The target is a C-type cytochrome from Pseudomonadota.

Target sequence: MKTLHLLAVCAALVLPASDARGEDAAAGEARYAETCINCHGKAGKGMASFPSIVGRDADYIADRLMQYRAREMVGPNSAIMMSWAEKLSDEEIANLAAYISATFQ

Starting antibody Fv, numbered sequentially along each chain: VH: QVQLVQSGAEVKKPGASVKVSCKASGYTFTDYLINWVRQATGQGLEWMGWIFLLSGTTGYAQKFQGRVTMTRNTSISTAYMELSSLRSEDTAVYYCARALDLPHPFTLDYWGQGTTVTVSS VL: QSVLTQPPSVSAAPGQKVTISCSGSSSNIGVFYVSWYQQLPGTAPKLLIYDDNKRPSGIPDRFSGSKSGTSATLGITGLQTGDEADYYCGTPDFSVDIGLVFGGGTKLTVL

All structures and binding outcomes here are computed predictions, not measurements.

## Variant 1: CDR-H2 and CDR-H3

Heavy-chain W50L/P103S leaves the predicted hold on the target far looser than in the starting design, which remains the running best. Originally, W50 lies against target S49 and I80, while P103 meets target T35 and W84 and hydrogen-bonds through its backbone to N38. The variant cannot be placed reliably, so contacts cannot show which edit is responsible.

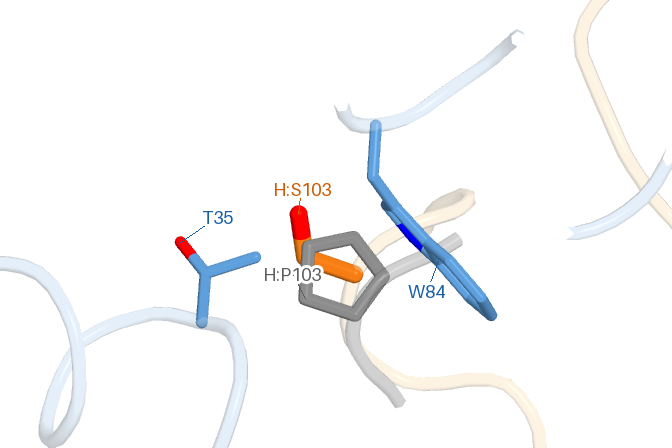
Heavy-chain P103S beside target T35 and W84, with the old side chain gray, the new one orange and target residues blue. Only one of the repeated predictions is pictured each time, with dashes for its possible hydrogen bonds; the description keeps to bonds found in a majority of the models.

## Variant 2: CDR-L1

Introducing light-chain V31E increases predicted affinity, and the edit is carried forward. Valine rests against target K42, with a hydrogen bond between their backbones. Glutamate keeps that bond, shifts its packing to target G41 and A43, and adds a hydrogen bond to the A43 backbone. A polar side chain that can reach this loop's backbone appears to suit the site.

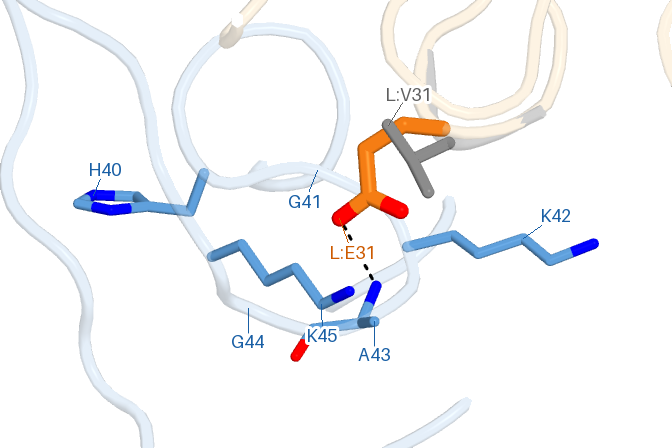
Light-chain V31E beside the target loop from H40 to K45.

## Variant 3: CDR-H1 and CDR-L3

Heavy-chain L33F with light-chain F94N/I98E is likely beneficial for binding, and all three edits join the running best. Heavy-chain F33 settles against target I80, which leucine only grazed. Light-chain N94 keeps the contact with target M47 and trades packing at K45 for a hydrogen bond to the G46 backbone.

Light-chain I98 had no stable partner, whereas E98 meets target M47 and S49 and hydrogen-bonds to the backbone and side chain of S49. Elsewhere, heavy-chain W50 gains target F50, while packing fades between heavy-chain F52 and target A79, and between light-chain P92 and target M47. The new polar contacts plausibly help, but no edit is isolated.

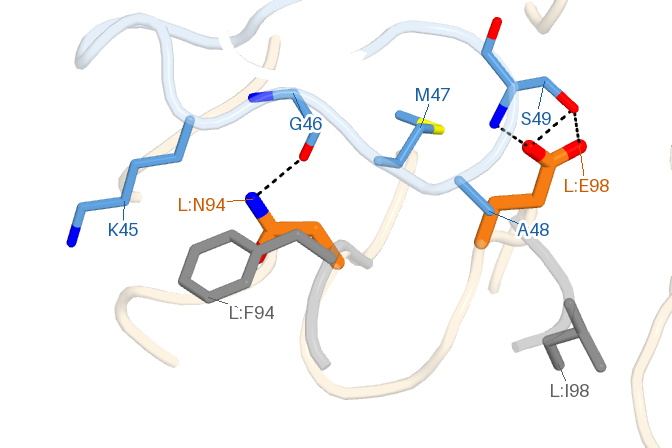
Light-chain F94N/I98E beside target K45 to S49.

## Variant 4: CDR-L1 and CDR-L3

With light-chain E31T/E98M, the modelled interaction is severely undermined. T31 keeps target G41 and the backbone bond to K42 but loses A43. M98 finds no lasting contact, giving up target M47 and the hydrogen bonds to S49. Both edits remove a carboxylate that bonded to target backbone, so either could contribute.

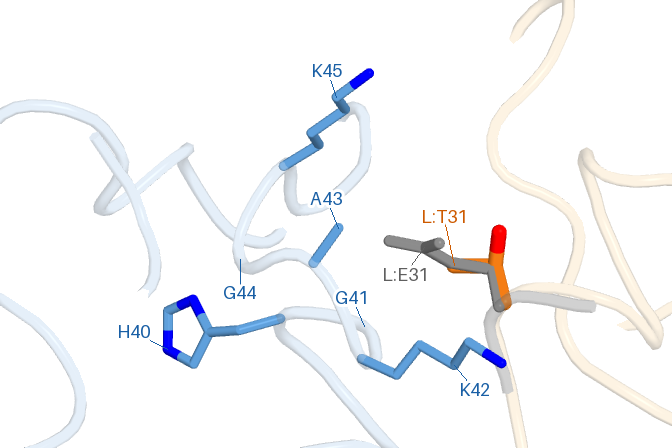
Light-chain E31T beside target H40 to K45.

## Variant 5: CDR-L3

According to the model, light-chain N94Y/E98R likely diminishes binding. Y94 keeps target M47 and hydrogen-bonds to K45 instead of the G46 backbone. R98 only leans on target A48, without glutamate's bonds to S49. Light-chain P92 regains target M47, but the new contacts apparently fail to replace the old hydrogen bonds.

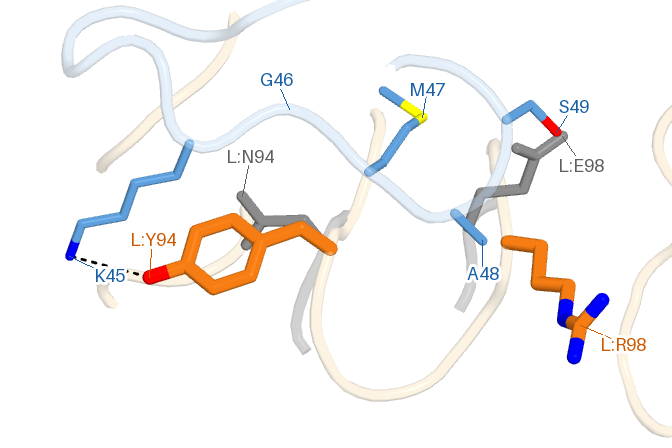
Light-chain N94Y/E98R beside target K45 to S49.

## Variant 6: CDR-L1

Light-chain E31W leaves the predicted grip far looser than that of the running best. Tryptophan retains the backbone bond to target K42 and lies against A43 and K45, but loses G41 and the hydrogen bond to A43. Although heavy-chain H104 also gains contact with target N38, a bulky ring seems a poor substitute for glutamate's polar fit.

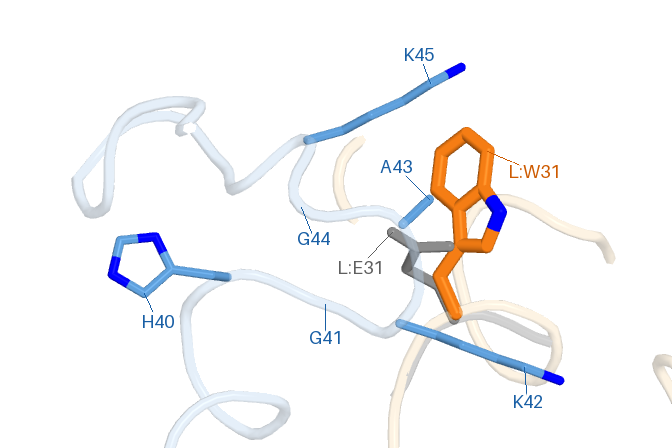
Light-chain E31W beside target H40 to K45.

## Variant 7: CDR-H3, CDR-L1 and CDR-L3

Introducing heavy-chain P105R with light-chain F32M/E98G sharply decreases predicted affinity. In the running best, P105 sits against target C39 and F50, F32 covers target G41 and M47, and E98 bonds to target S49. No dependable binding geometry emerges for the variant. Placing a charge in a nonpolar patch while removing other contacts may be too disruptive.

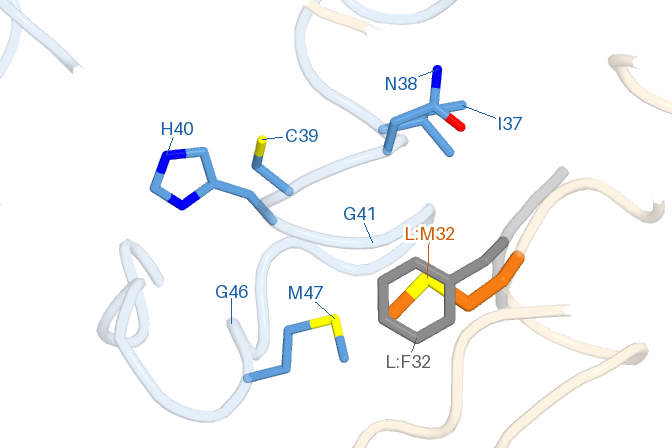
Light-chain F32M beside target I37 to G41, G46 and M47.

## Variant 8: CDR-L3

Light-chain N94K is likely detrimental to binding. Asparagine's hydrogen bond to the target G46 backbone disappears, and lysine merely brushes K45, G46 and M47. Light-chain E98 also loses its packing against target M47. The short amide probably fits better than a long, positively charged side chain near target K45.

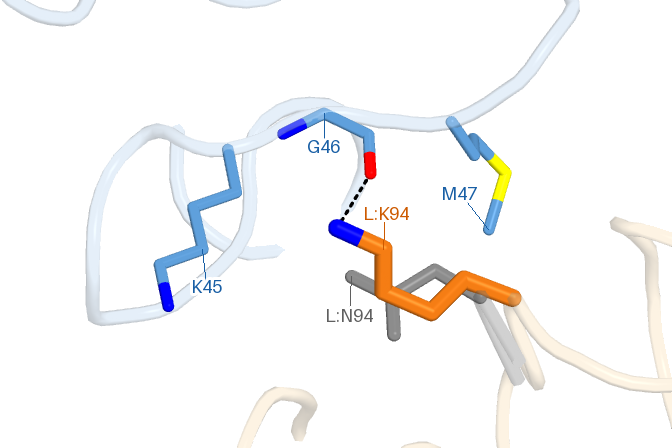
Light-chain N94K beside target K45, G46 and M47.

## Variant 9: CDR-H2, CDR-H3 and CDR-L3

With heavy-chain W50S/H104L and light-chain P92T, the computed interaction is greatly weakened. Beforehand, W50 spans target S49, F50 and I80, while H104 only skims target E34 and N38, and P92 skims target N38 and M47. Losing the tryptophan is the most plausible cause, but the variant's placement is too uncertain to confirm it.

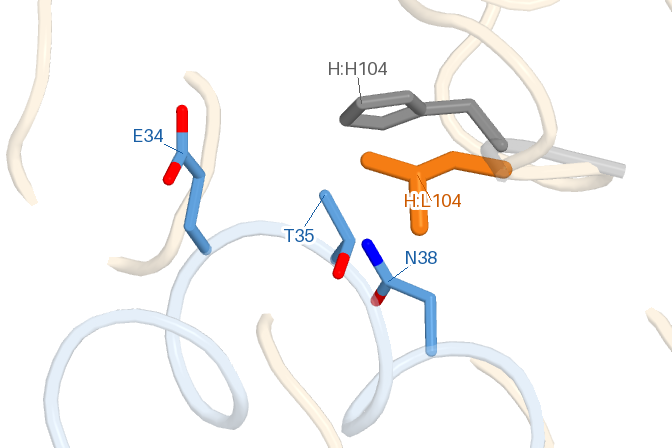
Heavy-chain H104L beside target E34, T35 and N38.

## Variant 10: CDR-L1

The model suggests that light-chain E31I diminishes binding. Isoleucine behaves like the original valine, resting on target K42 and keeping the backbone bond, without glutamate's contacts to G41 and A43. That backbone bond survives changes of side chain, so glutamate's advantage probably comes from its additional contacts.

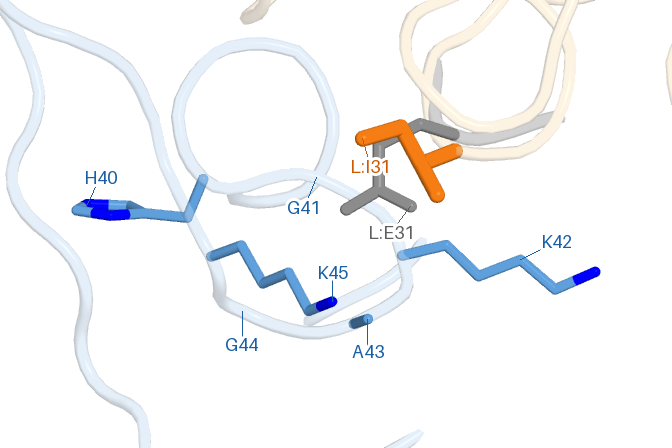
Light-chain E31I beside target H40 to K45.

## Variant 11: CDR-H2 and CDR-L3

Heavy-chain W50L/L54Y with light-chain G99N loosens the predicted hold. L50 maintains none of tryptophan's contacts with target S49, F50 and I80. Y54 exchanges a faint touch on target S83 for a hydrogen bond to R71, and N99 fits more closely against target M47 than glycine did. These additions apparently cannot offset the missing ring.

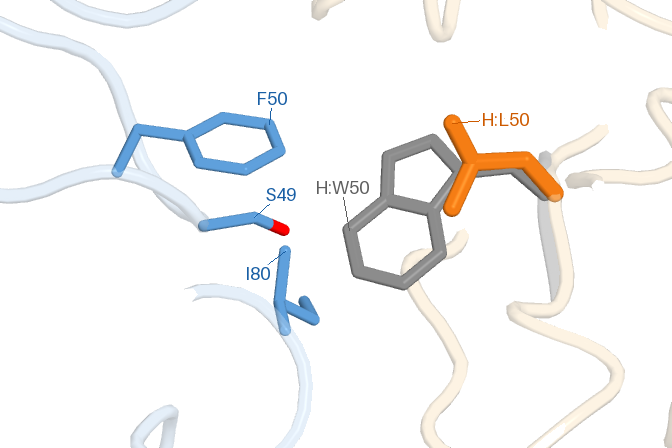
Heavy-chain W50L beside target S49, F50 and I80.

## Variant 12: CDR-H3 and CDR-L1

Introducing heavy-chain F106R with light-chain F32Y decreases predicted affinity. R106 keeps target M47 and bonds to the N38 backbone, but loses F50. Y32 preserves contact with target G41 and M47 and adds a bond to the G46 backbone. Aromatic packing against target F50 may be worth more than the added hydrogen bonds, though the edits are not tested separately.

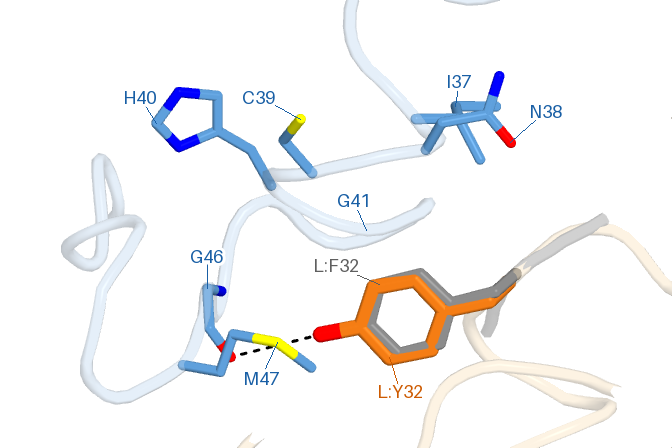
Light-chain F32Y beside target I37 to G41, G46 and M47.

## Variant 13: CDR-H2

Heavy-chain W50V is likely very detrimental to binding. Valine has no persistent target contact where tryptophan bridged S49, F50 and I80. Heavy-chain F52 regains target A79 and light-chain P92 regains target M47, without rescuing the result. This edit isolates position 50 and suggests that hydrophobicity is insufficient without the reach of a large ring.

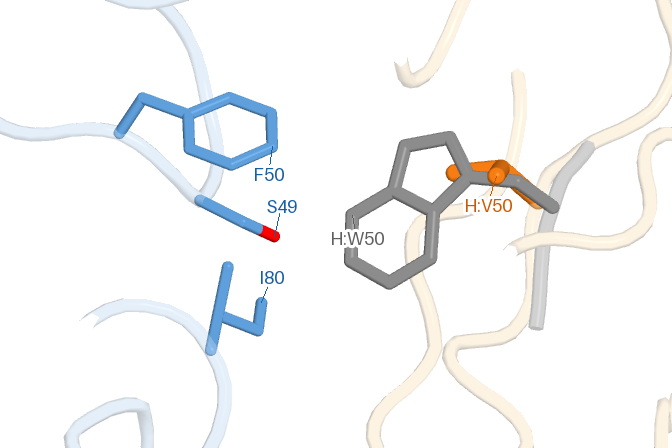
Heavy-chain W50V beside target S49, F50 and I80.

## Variant 14: CDR-H2 and CDR-H3

With heavy-chain T57I/L102T, the predicted interaction is essentially undisturbed, and the edits are not kept. I57 rests against target N77, which threonine only grazed. T102 keeps target W84 but loses leucine's contact with S83. The gain and loss may cancel, or both positions may simply be tolerant.

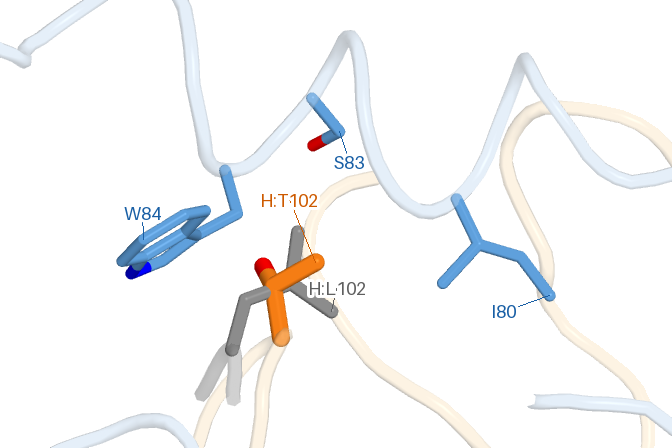
Heavy-chain L102T beside target I80, S83 and W84.

## Variant 15: CDR-H3

In the model, heavy-chain P105F likely diminishes binding. Phenylalanine keeps proline's contacts with target C39 and F50 and adds M47. However, heavy-chain W50 loses target S49 and F50, and heavy-chain F106 also loses target F50. The larger ring appears to gain its contact by crowding out its neighbours.

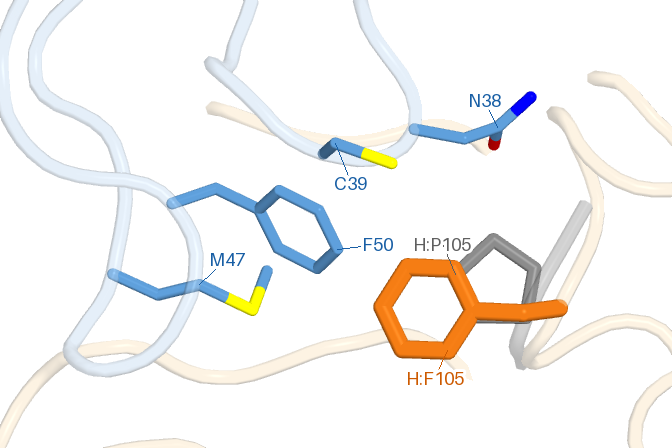
Heavy-chain P105F beside target N38, C39, M47 and F50.

## Variant 16: CDR-L1 and CDR-L3

Light-chain E31D/Y33F/N94S leaves the modelled hold looser. D31 still hydrogen-bonds to the target backbone at K42 and A43, though it loses packing against A43. F33 keeps target I37 but, lacking the hydroxyl, loses the A33 backbone bond along with the packing there. S94 only brushes target G46 and M47, without asparagine's bond. Each conservative edit sheds a contact, and the losses may add up.

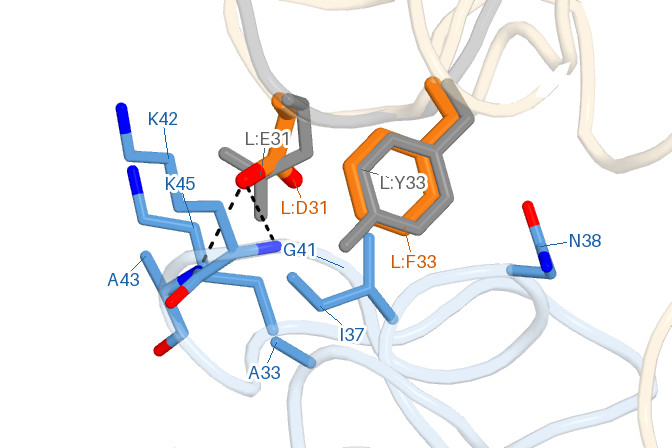
Light-chain E31D/Y33F beside target A33, I37, N38, G41 to A43 and K45.

## Variant 17: CDR-H2 and CDR-H3

Introducing heavy-chain S55D/H104R increases predicted affinity, and both edits enter the running best. D55 turns a glancing contact with target A79 into steady packing, and R104 does the same at target N38. Neither new charge forms a salt bridge with the target in the model, so closer fit is the likelier explanation, with each edit's share unknown.

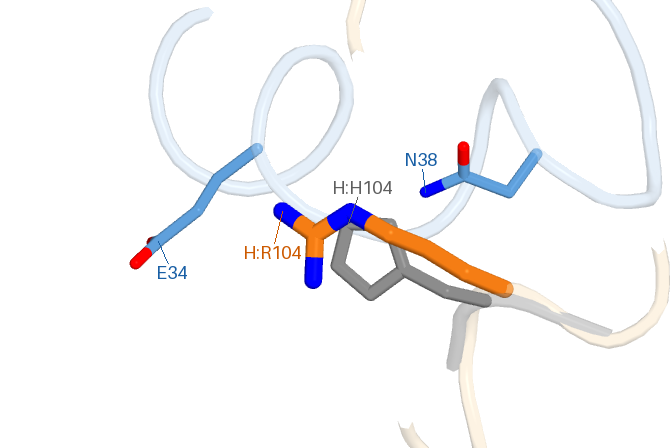
Heavy-chain H104R beside target E34 and N38.

## Variant 18: CDR-H3 and CDR-L3

Heavy-chain L102V/R104H with light-chain E98H is likely about neutral for binding, and is not carried forward. V102 moves from target S83 and W84 to I80. H104 retreats from target N38, and heavy-chain P103 loses its bond to that residue. H98 gives up target M47 and S49 but hydrogen-bonds to the A48 backbone. New packing may compensate, as heavy-chain F52 meets target S83 and light-chain F32 and Y33 meet target N38.

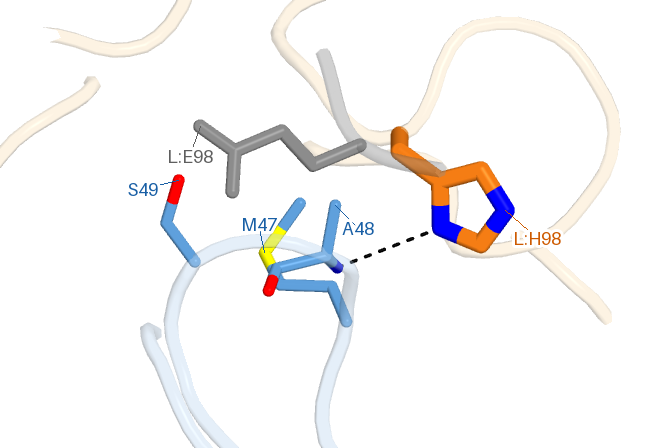
Light-chain E98H beside target M47, A48 and S49.

## What the predictions favor

The best design overall is variant 17, combining heavy-chain L33F/S55D/H104R with light-chain V31E/F94N/I98E. It is predicted to bind far better than the starting design, with a confidently modelled interface.

Final sequence: VH: QVQLVQSGAEVKKPGASVKVSCKASGYTFTDYFINWVRQATGQGLEWMGWIFLLDGTTGYAQKFQGRVTMTRNTSISTAYMELSSLRSEDTAVYYCARALDLPRPFTLDYWGQGTTVTVSS VL: QSVLTQPPSVSAAPGQKVTISCSGSSSNIGEFYVSWYQQLPGTAPKLLIYDDNKRPSGIPDRFSGSKSGTSATLGITGLQTGDEADYYCGTPDNSVDEGLVFGGGTKLTVL

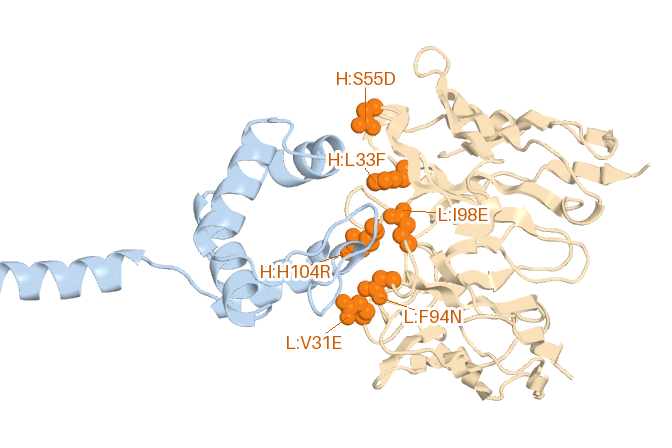
The final complex, with the target pale blue, the binder pale orange and side chains that differ from the start as orange spheres.

The predictions favor a nonpolar core over target M47, F50 and I80. The clearest preferences are a large tryptophan at heavy-chain 50 and a compact proline at 105. Heavy-chain F33, F52, P103 and F106 and light-chain F32 supply further packing, though none is tested alone. Heavy-chain D55 and R104 are favored as a pair, while heavy-chain 57 and 102 appear more tolerant.

Along the target loop from G41 to S49, the predictions favor polar side chains that reach the backbone: light-chain E31 for target A43, N94 for target G46 and E98 for target S49. Single edits support the first two. The evidence for E98 comes from combinations, in one of which a backbone-bonding histidine is tolerated. Light-chain Y33 makes a similar bond to target A33.

The predictions argue against shrinking heavy-chain W50, enlarging heavy-chain P105, or placing hydrophobic residues at light-chain 31 or lysine at light-chain 94. They also caution against gaining hydrogen bonds at the expense of aromatic packing against target F50.